# Side-chain preferences at a minibinder interface with a DUF4304 protein

Target, a DUF4304 domain-containing protein from Sphaerotilaceae: MPTYAAPGSPEKKLESRNAQKVMRLLSNKLKSLGFQRTKTSFFTRHKTLVIEFVHIHKYSFEPSFRVHFGIRVRTDTFPAAHLNGPSSDAIEDPQIPNRRLYNFSFDPNDASLEACAESMYQCALAEGASWFASMEKLELLLSPASPLTPEARAALQREVDSSSMVQVSDETRQVLNAA

Starting minibinder, 63 residues: MKKVYKEIKKALKQEIKNLKRDGIAFTKEVLLDYMKDIVNYFGKKYDVNVEGIDFEELLEEIV

Modelled complex:
Amino acid sequence: MPTYAAPGSPEKKLESRNAQKVMRLLSNKLKSLGFQRTKTSFFTRHKTLVIEFVHIHKYSFEPSFRVHFGIRVRTDTFPAAHLNGPSSDAIEDPQIPNRRLYNFSFDPNDASLEACAESMYQCALAEGASWFASMEKLELLLSPASPLTPEARAALQREVDSSSMVQVSDETRQVLNAA
Amino acid sequence: MKKVYKEIKKALKQEIKNLKRDGIAFTKEVLLDYMKDIVNYFGKKYDVNVEGIDFEELLEEIV
């Protein structure tokens, strides 16, 4: 474990550049799943019922990331993104108790940066895809088991009842940068 | 231990600021998950046992 990378130091600046490289590598990989990078930390794709997103958090104190999956109803007016899906850090190794399955740390070398991006992509395939598939079913989304808030469920019901093409709310456009 | 708590609080405040900048709605549950990573990192950095830390109490000191 390095002693530290002080703010403004060459080591911290290199960490930031390397984090950006990981995100670019991840962006290329997530395109195969239909995601576009719509904001610095968000990848989004439009599905029939909801917008699906992947939020990537870069920790400020170490060279590592956290991945979180979520959904948003197009007309939802809540002015922030709910992290309402699986978190990579909450997923345990099924073979080893109390061990996290995913670790998205990186070292300052190209092989490590590629491995980090690949690991996040594999998390999206293994954990995100199955969760997103369940979030594409109207019955679940409108049920009490839904990860949507009551307000978002009501908005989705109104969208489904409408015969007109649904427009993304101003808040959703601002939160996810999704048209 | 007192220095470790200071570093944990400082780091958590910075992560909250960063999440707010990203437009993330976070709950106490989400923040507790983030705090677990922060506590573990600084526990290892300072070689201090952090198993006894009350994450909810520590979080309340930040708000």

The site comprised target strand residues F42, H55, H57 and R66, bordered by loops carrying Y59 to E62 and F78 to L83. The binder met it with two helices and their connecting loop. All structures and binding effects described here were computed, not measured.

Each step mutated the reference, meaning the best design so far. Residues belong to the binder unless assigned to the target.

## 1. Positions 25 and 37

This step changed A to E at position 25, a loop residue against target F78 and H82, and D to E at position 37, which made salt bridges from helix 2 to target R66 and R100. The mutations left predicted affinity about as it was and were not kept.

E25 preserved the loop contacts. E37 lost the bridge to target R66 and a hydrogen bond to target Y59, but still paired with target R100, which may have sufficed.

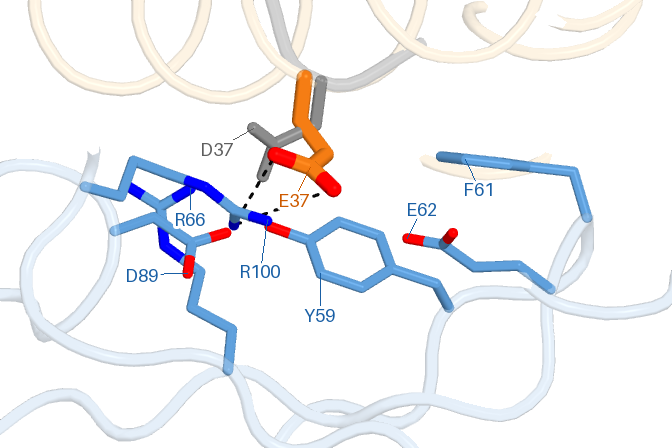
D to E at position 37 near target R66 and R100, with the old side chain gray, the new orange and target residues blue. Here and below, any dashes link polar atoms that lie close in one sampled model; the discussion ignores those that don't recur across predictions.

## 2. Positions 22 and 34

Here D to P at position 22 accompanied Y to F at position 34. D22, in helix 1, had hydrogen-bonded to target S41 and H55; Y34, in helix 2, lay against target H57, Y59 and R66. Predicted binding was greatly diminished.

F34 kept the same neighbours, whereas P22 traded the hydrogen bonds for contact with target F42. Proline, which disrupts helices, was the likelier cause.

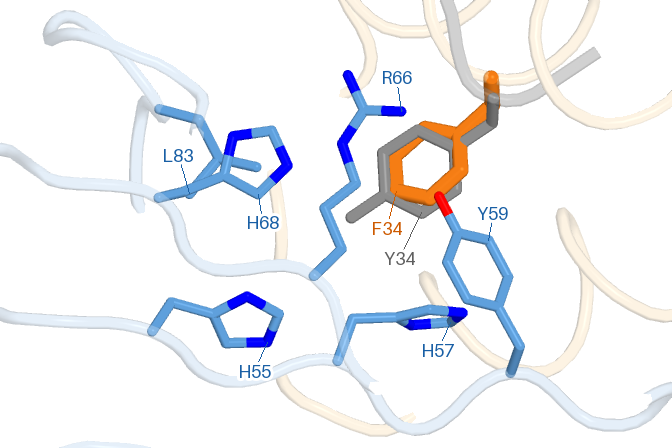
Y to F at position 34 beside target H57, Y59 and R66.

## 3. Positions 15 and 30

E to Y at position 15 replaced a helix 1 residue hydrogen-bonded to target H57 and S60, while V to W at position 30 replaced a helix 2 residue grazing target L83. The variant's computed affinity seemed similar to that of the reference, which stayed.

Y15 hydrogen-bonded to target R66 instead, and W30 rested on target H68 and L83. These gains may have offset the lost polar contacts.

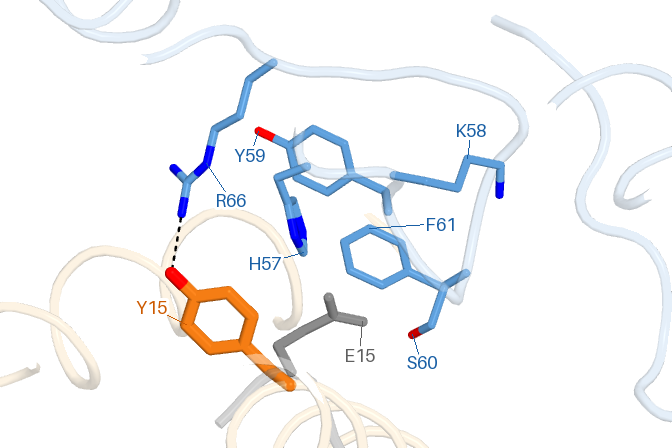
E to Y at position 15 near target H57, S60 and R66.

## 4. Positions 15 and 41

E to Q at position 15, the partner of target H57 and S60, came with Y to W at position 41, which touched target M1, F61 and E62 from helix 2. The pair sharply weakened predicted affinity.

Q15 retained only its hydrogen bond to target H57. W41 reached target Y4 and bonded to target E62, but no longer to the backbone of target F61. Either mutation could have loosened the hold on this target loop.

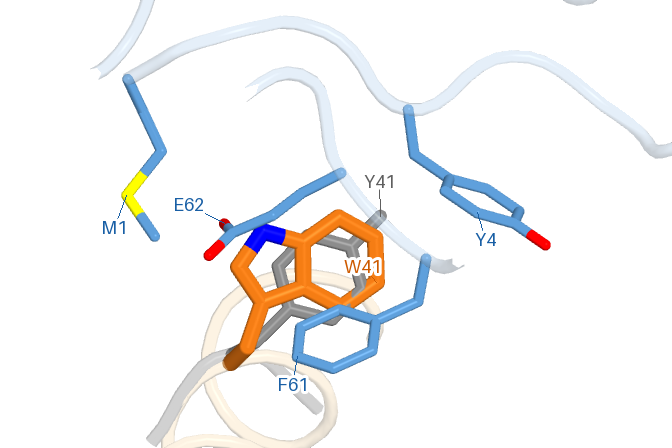
Y to W at position 41 among target M1, Y4, F61 and E62.

## 5. Positions 22 and 41

This step examined D to I at position 22 and Y to W at position 41. D22 had bonded to target S41 and H55, and Y41 to the backbone of target F61. Modelled binding was much diminished.

Those bonds disappeared as I22 settled against target F42 and W41 again engaged target Y4 and E62. Tryptophan's recurrence cast suspicion on it, although branched isoleucine may also have fitted poorly.

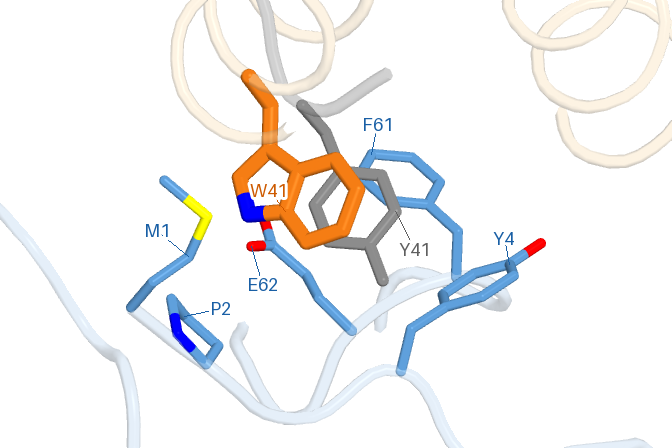
Y to W at position 41 near target Y4, F61 and E62.

## 6. Positions 15 and 38

E to Q at position 15 was combined with I to Y at position 38, in helix 2. Both original residues touched target F61. Predicted affinity was far lower than the reference's.

Y38 still met target F61, but the binder shifted: Q15 only brushed target H57 and S60, and D22 lost its hydrogen bonds. The larger ring may have displaced the binder, or glutamine anchored it less well.

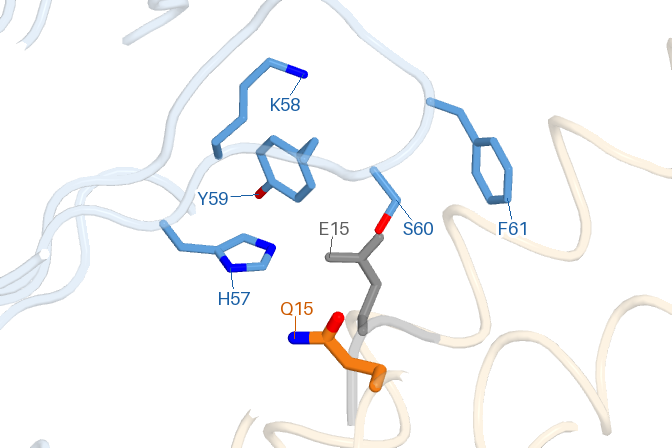
E to Q at position 15 beside target H57, S60 and F61.

## 7. Positions 25 and 34

The mutations were A to W at position 25, beside target F78 and H82, and Y to L at position 34, against target H57, Y59 and R66. Together they improved predicted affinity, and this design became the reference.

W25 kept alanine's partners, including a backbone hydrogen bond to target A81, and plausibly covered the aromatic patch more fully. L34 and D33 both lost contact with target R66, while A11 reached target F61. Neither mutation was tested alone.

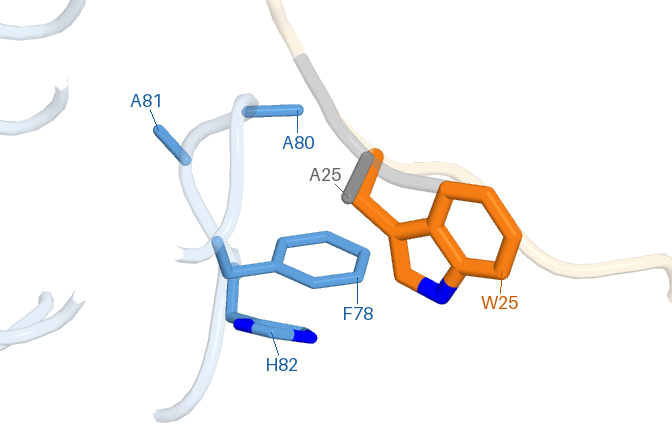
A to W at position 25 beside target F78, A81 and H82.

## 8. Positions 24 and 33

Here I to L at position 24 joined D to M at position 33. I24, in the loop, sat against target F42, H55 and L83; D33, in helix 2, now lacked a stable partner. Predicted binding was enhanced, and both mutations entered the reference.

L24 occupied the same patch, and W25 added a backbone hydrogen bond to target L83. M33 lay against target D89 and A90, where a neutral, flexible chain plausibly suited the acidic neighbour better than aspartate.

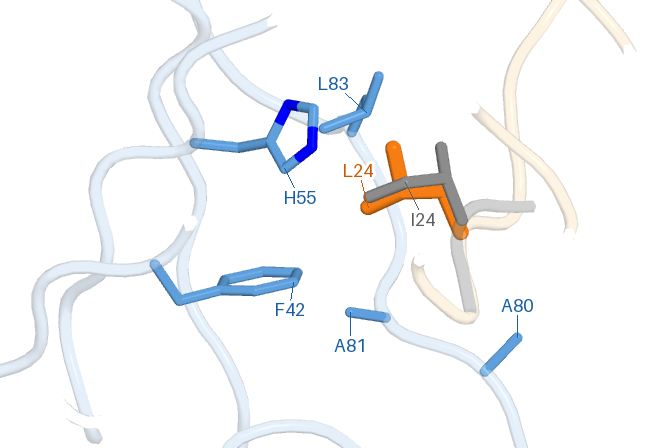
I to L at position 24 against target F42, H55 and L83.

## 9. Positions 4 and 24

V to F at position 4, a helix 1 site without lasting target contact, accompanied L to I at position 24, against target F42, H55 and L83. Computed affinity appeared level with the reference, which was retained.

F4 found no partner. I24 kept the same packing, although W25 lost its backbone bond to target L83. This tolerance hinted that methionine had mattered more in step 8.

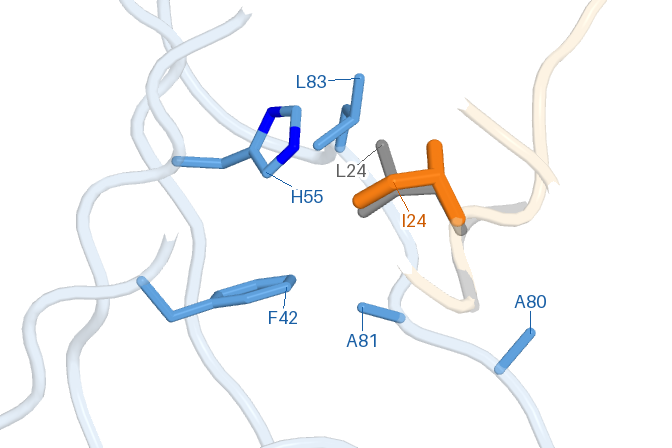
L to I at position 24 near target F42, H55 and L83.

## 10. Positions 19 and 25

L to Y at position 19, which touched target H57 from helix 1, was paired with W to A at position 25, which covered target F78 and H82. The mutations severely weakened predicted affinity.

Y19 added contact with target L83 and a hydrogen bond to target R66, but N18 lost its bond to target S60, and A25 did not reach target F78. Both a disturbed helix 1 and reduced aromatic packing may have contributed.

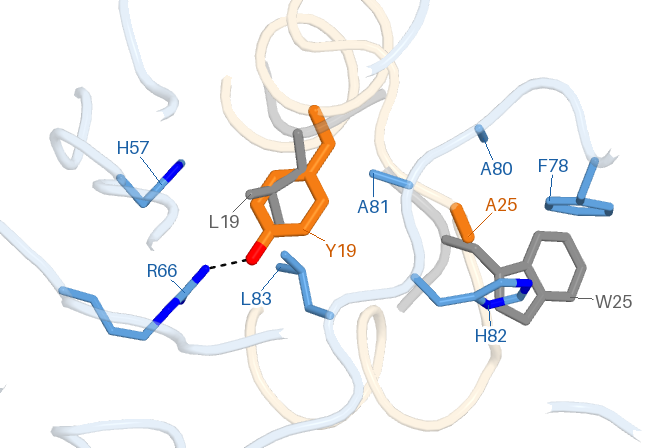
W to A at position 25 and L to Y at position 19, with target H57, R66, F78 and H82.

## 11. Positions 22 and 41

This step examined D to A at position 22, then bonded to target H55, and Y to H at position 41, bonded to the backbone of target F61. Modelled binding was essentially unaffected, and the reference stood.

A22 scarcely met the target, suggesting that aspartate's bond was dispensable. H41 bonded to target E62 and, unlike tryptophan, preserved the backbone hydrogen bond, which may explain why it was tolerated.

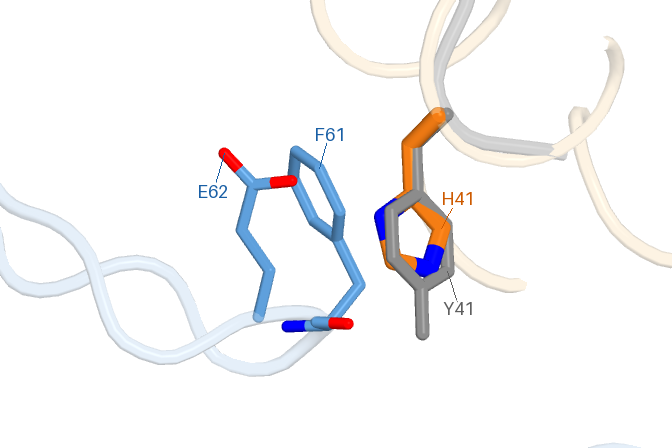
Y to H at position 41 beside target F61 and E62.

## 12. Positions 22 and 38

D to A at position 22 again removed the partner of target H55, while I to V at position 38 shortened a chain touching target F61. Predicted affinity seemed about the same, and neither mutation was kept.

V38 still reached target F61, and A22 made only glancing contact. The earlier losses with proline and isoleucine therefore probably reflected their shapes or companion mutations more than missing hydrogen bonds.

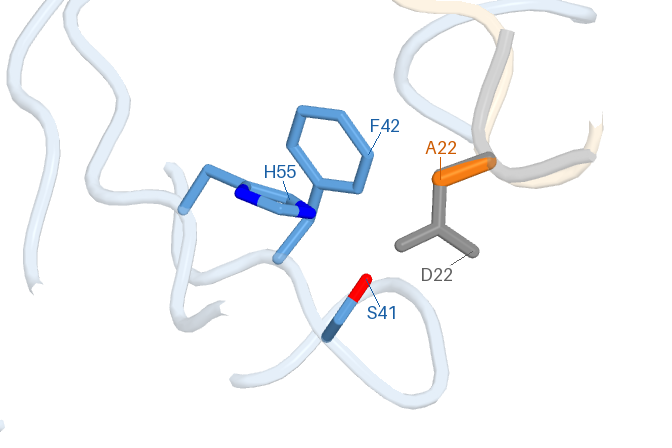
D to A at position 22 near target S41, F42 and H55.

## 13. Positions 11 and 19

A to V at position 11, a helix 1 residue now without persistent contact, came with L to Y at position 19, against target H57. The pair greatly weakened predicted affinity.

V11 touched target F61 and Y19 bonded to target R66, but E15 lost packing against target H57 and Y59, and N18 its bond to target S60. The resemblance to step 10 suggested crowding by tyrosine, without isolating it.

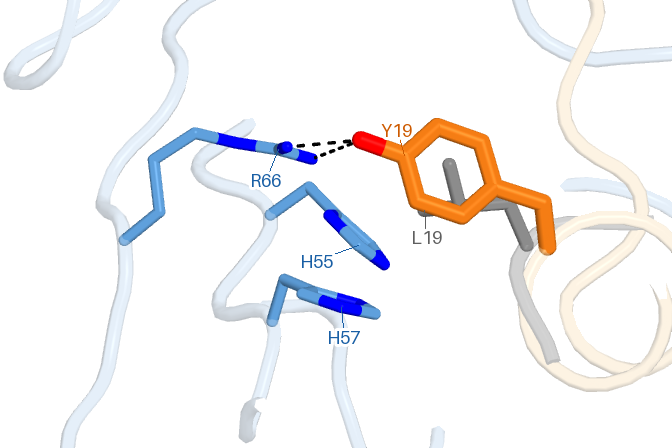
L to Y at position 19 among target H55, H57 and R66.

## 14. Positions 10 and 41

Here K to R at position 10, in helix 1 and not steadily touching the target, accompanied Y to H at position 41, against target F61 and E62. Computed binding was largely unaffected, leaving the reference in place.

R10 remained unengaged. H41 repeated its hydrogen bonds from step 11, supporting histidine as a substitute for tyrosine.

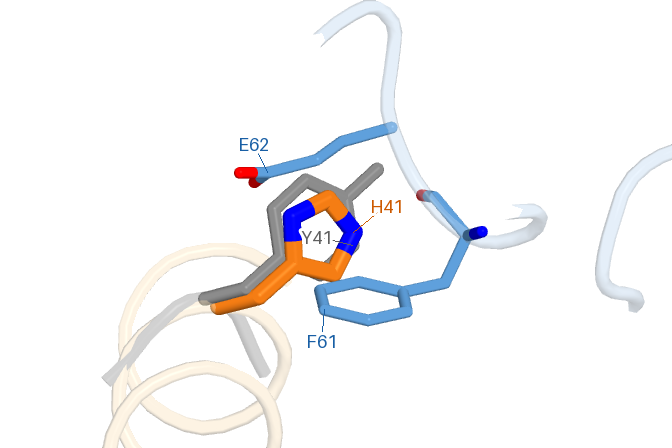
Y to H at position 41 with target F61 and E62.

## 15. Positions 15 and 37

E to Y at position 15 was combined with D to E at position 37. E15 had bonded to target H57 and S60, and D37 to target Y59, R66 and R100. Predicted affinity fell far below the reference's.

The binder could not be placed reliably, so no contacts explain the loss. Each mutation had been tolerated earlier, with a different companion and reference.

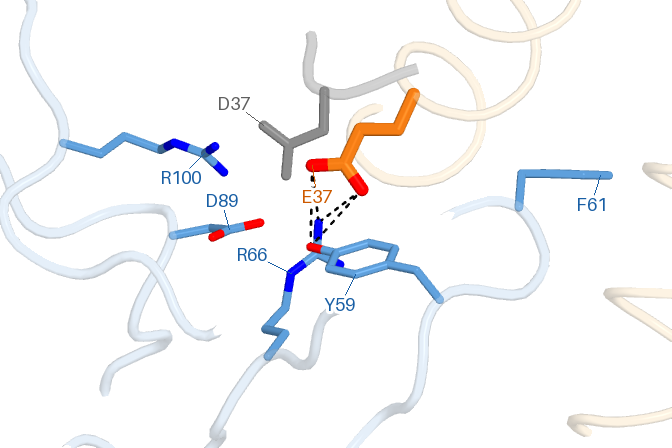
D to E at position 37 near target Y59, R66 and R100.

## 16. Positions 24 and 34

The mutations were L to I at position 24, against target F42, H55 and L83, and L to I at position 34, against target Y59. They left predicted affinity roughly unchanged and were not kept.

Both isoleucines preserved that packing, probably because their size and hydrophobicity match leucine's. I34 also reached target R66, whose salt bridge with D37 was lost.

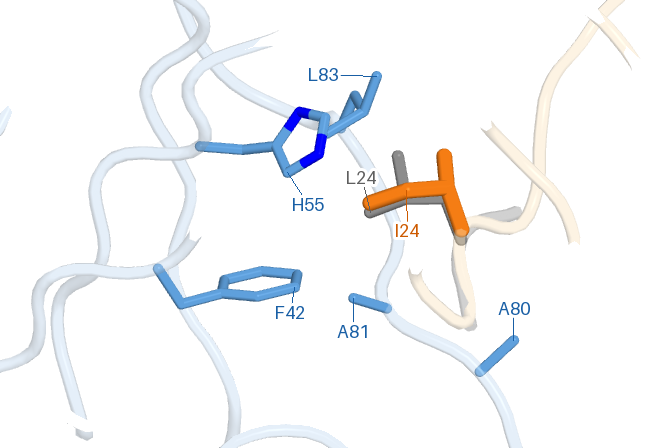
L to I at position 24 beside target F42, H55 and L83.

## What the predictions favored

The best design came from step 8 and carried L24, W25, M33 and L34. Its interface was confidently modelled, and its predicted binding surpassed the starting design's.

Final sequence: MKKVYKEIKKALKQEIKNLKRDGLWFTKEVLLMLMKDIVNYFGKKYDVNVEGIDFEELLEEIV

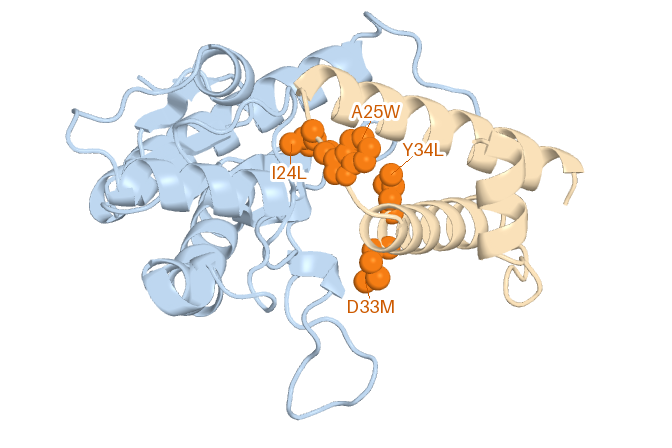
The final complex, with the target pale blue, the binder pale orange and side chains differing from the start as orange spheres.

Because mutations came in pairs, individual preferences remain inferences. The predictions favored a hydrophobic loop, with leucine or isoleucine at position 24 against target F42, H55 and L83, tryptophan at 25 over target F78 and H82, and backbone bonding to target A81. In helix 2 they favored methionine at 33 beside target D89 and A90, leucine or isoleucine at 34 on target Y59, and isoleucine or valine at 38 on target F61.

The favored polar anchors were glutamate at 15 for target H57 and S60, aspartate at 37 for target R66 and R100, and tyrosine or histidine at 41 for the backbone of target F61. Position 22 accepted aspartate or alanine. The predictions argued against combining Y15 with E37, and disfavored designs carrying glutamine at 15, tyrosine at 19 or 38, proline or isoleucine at 22, or tryptophan at 41.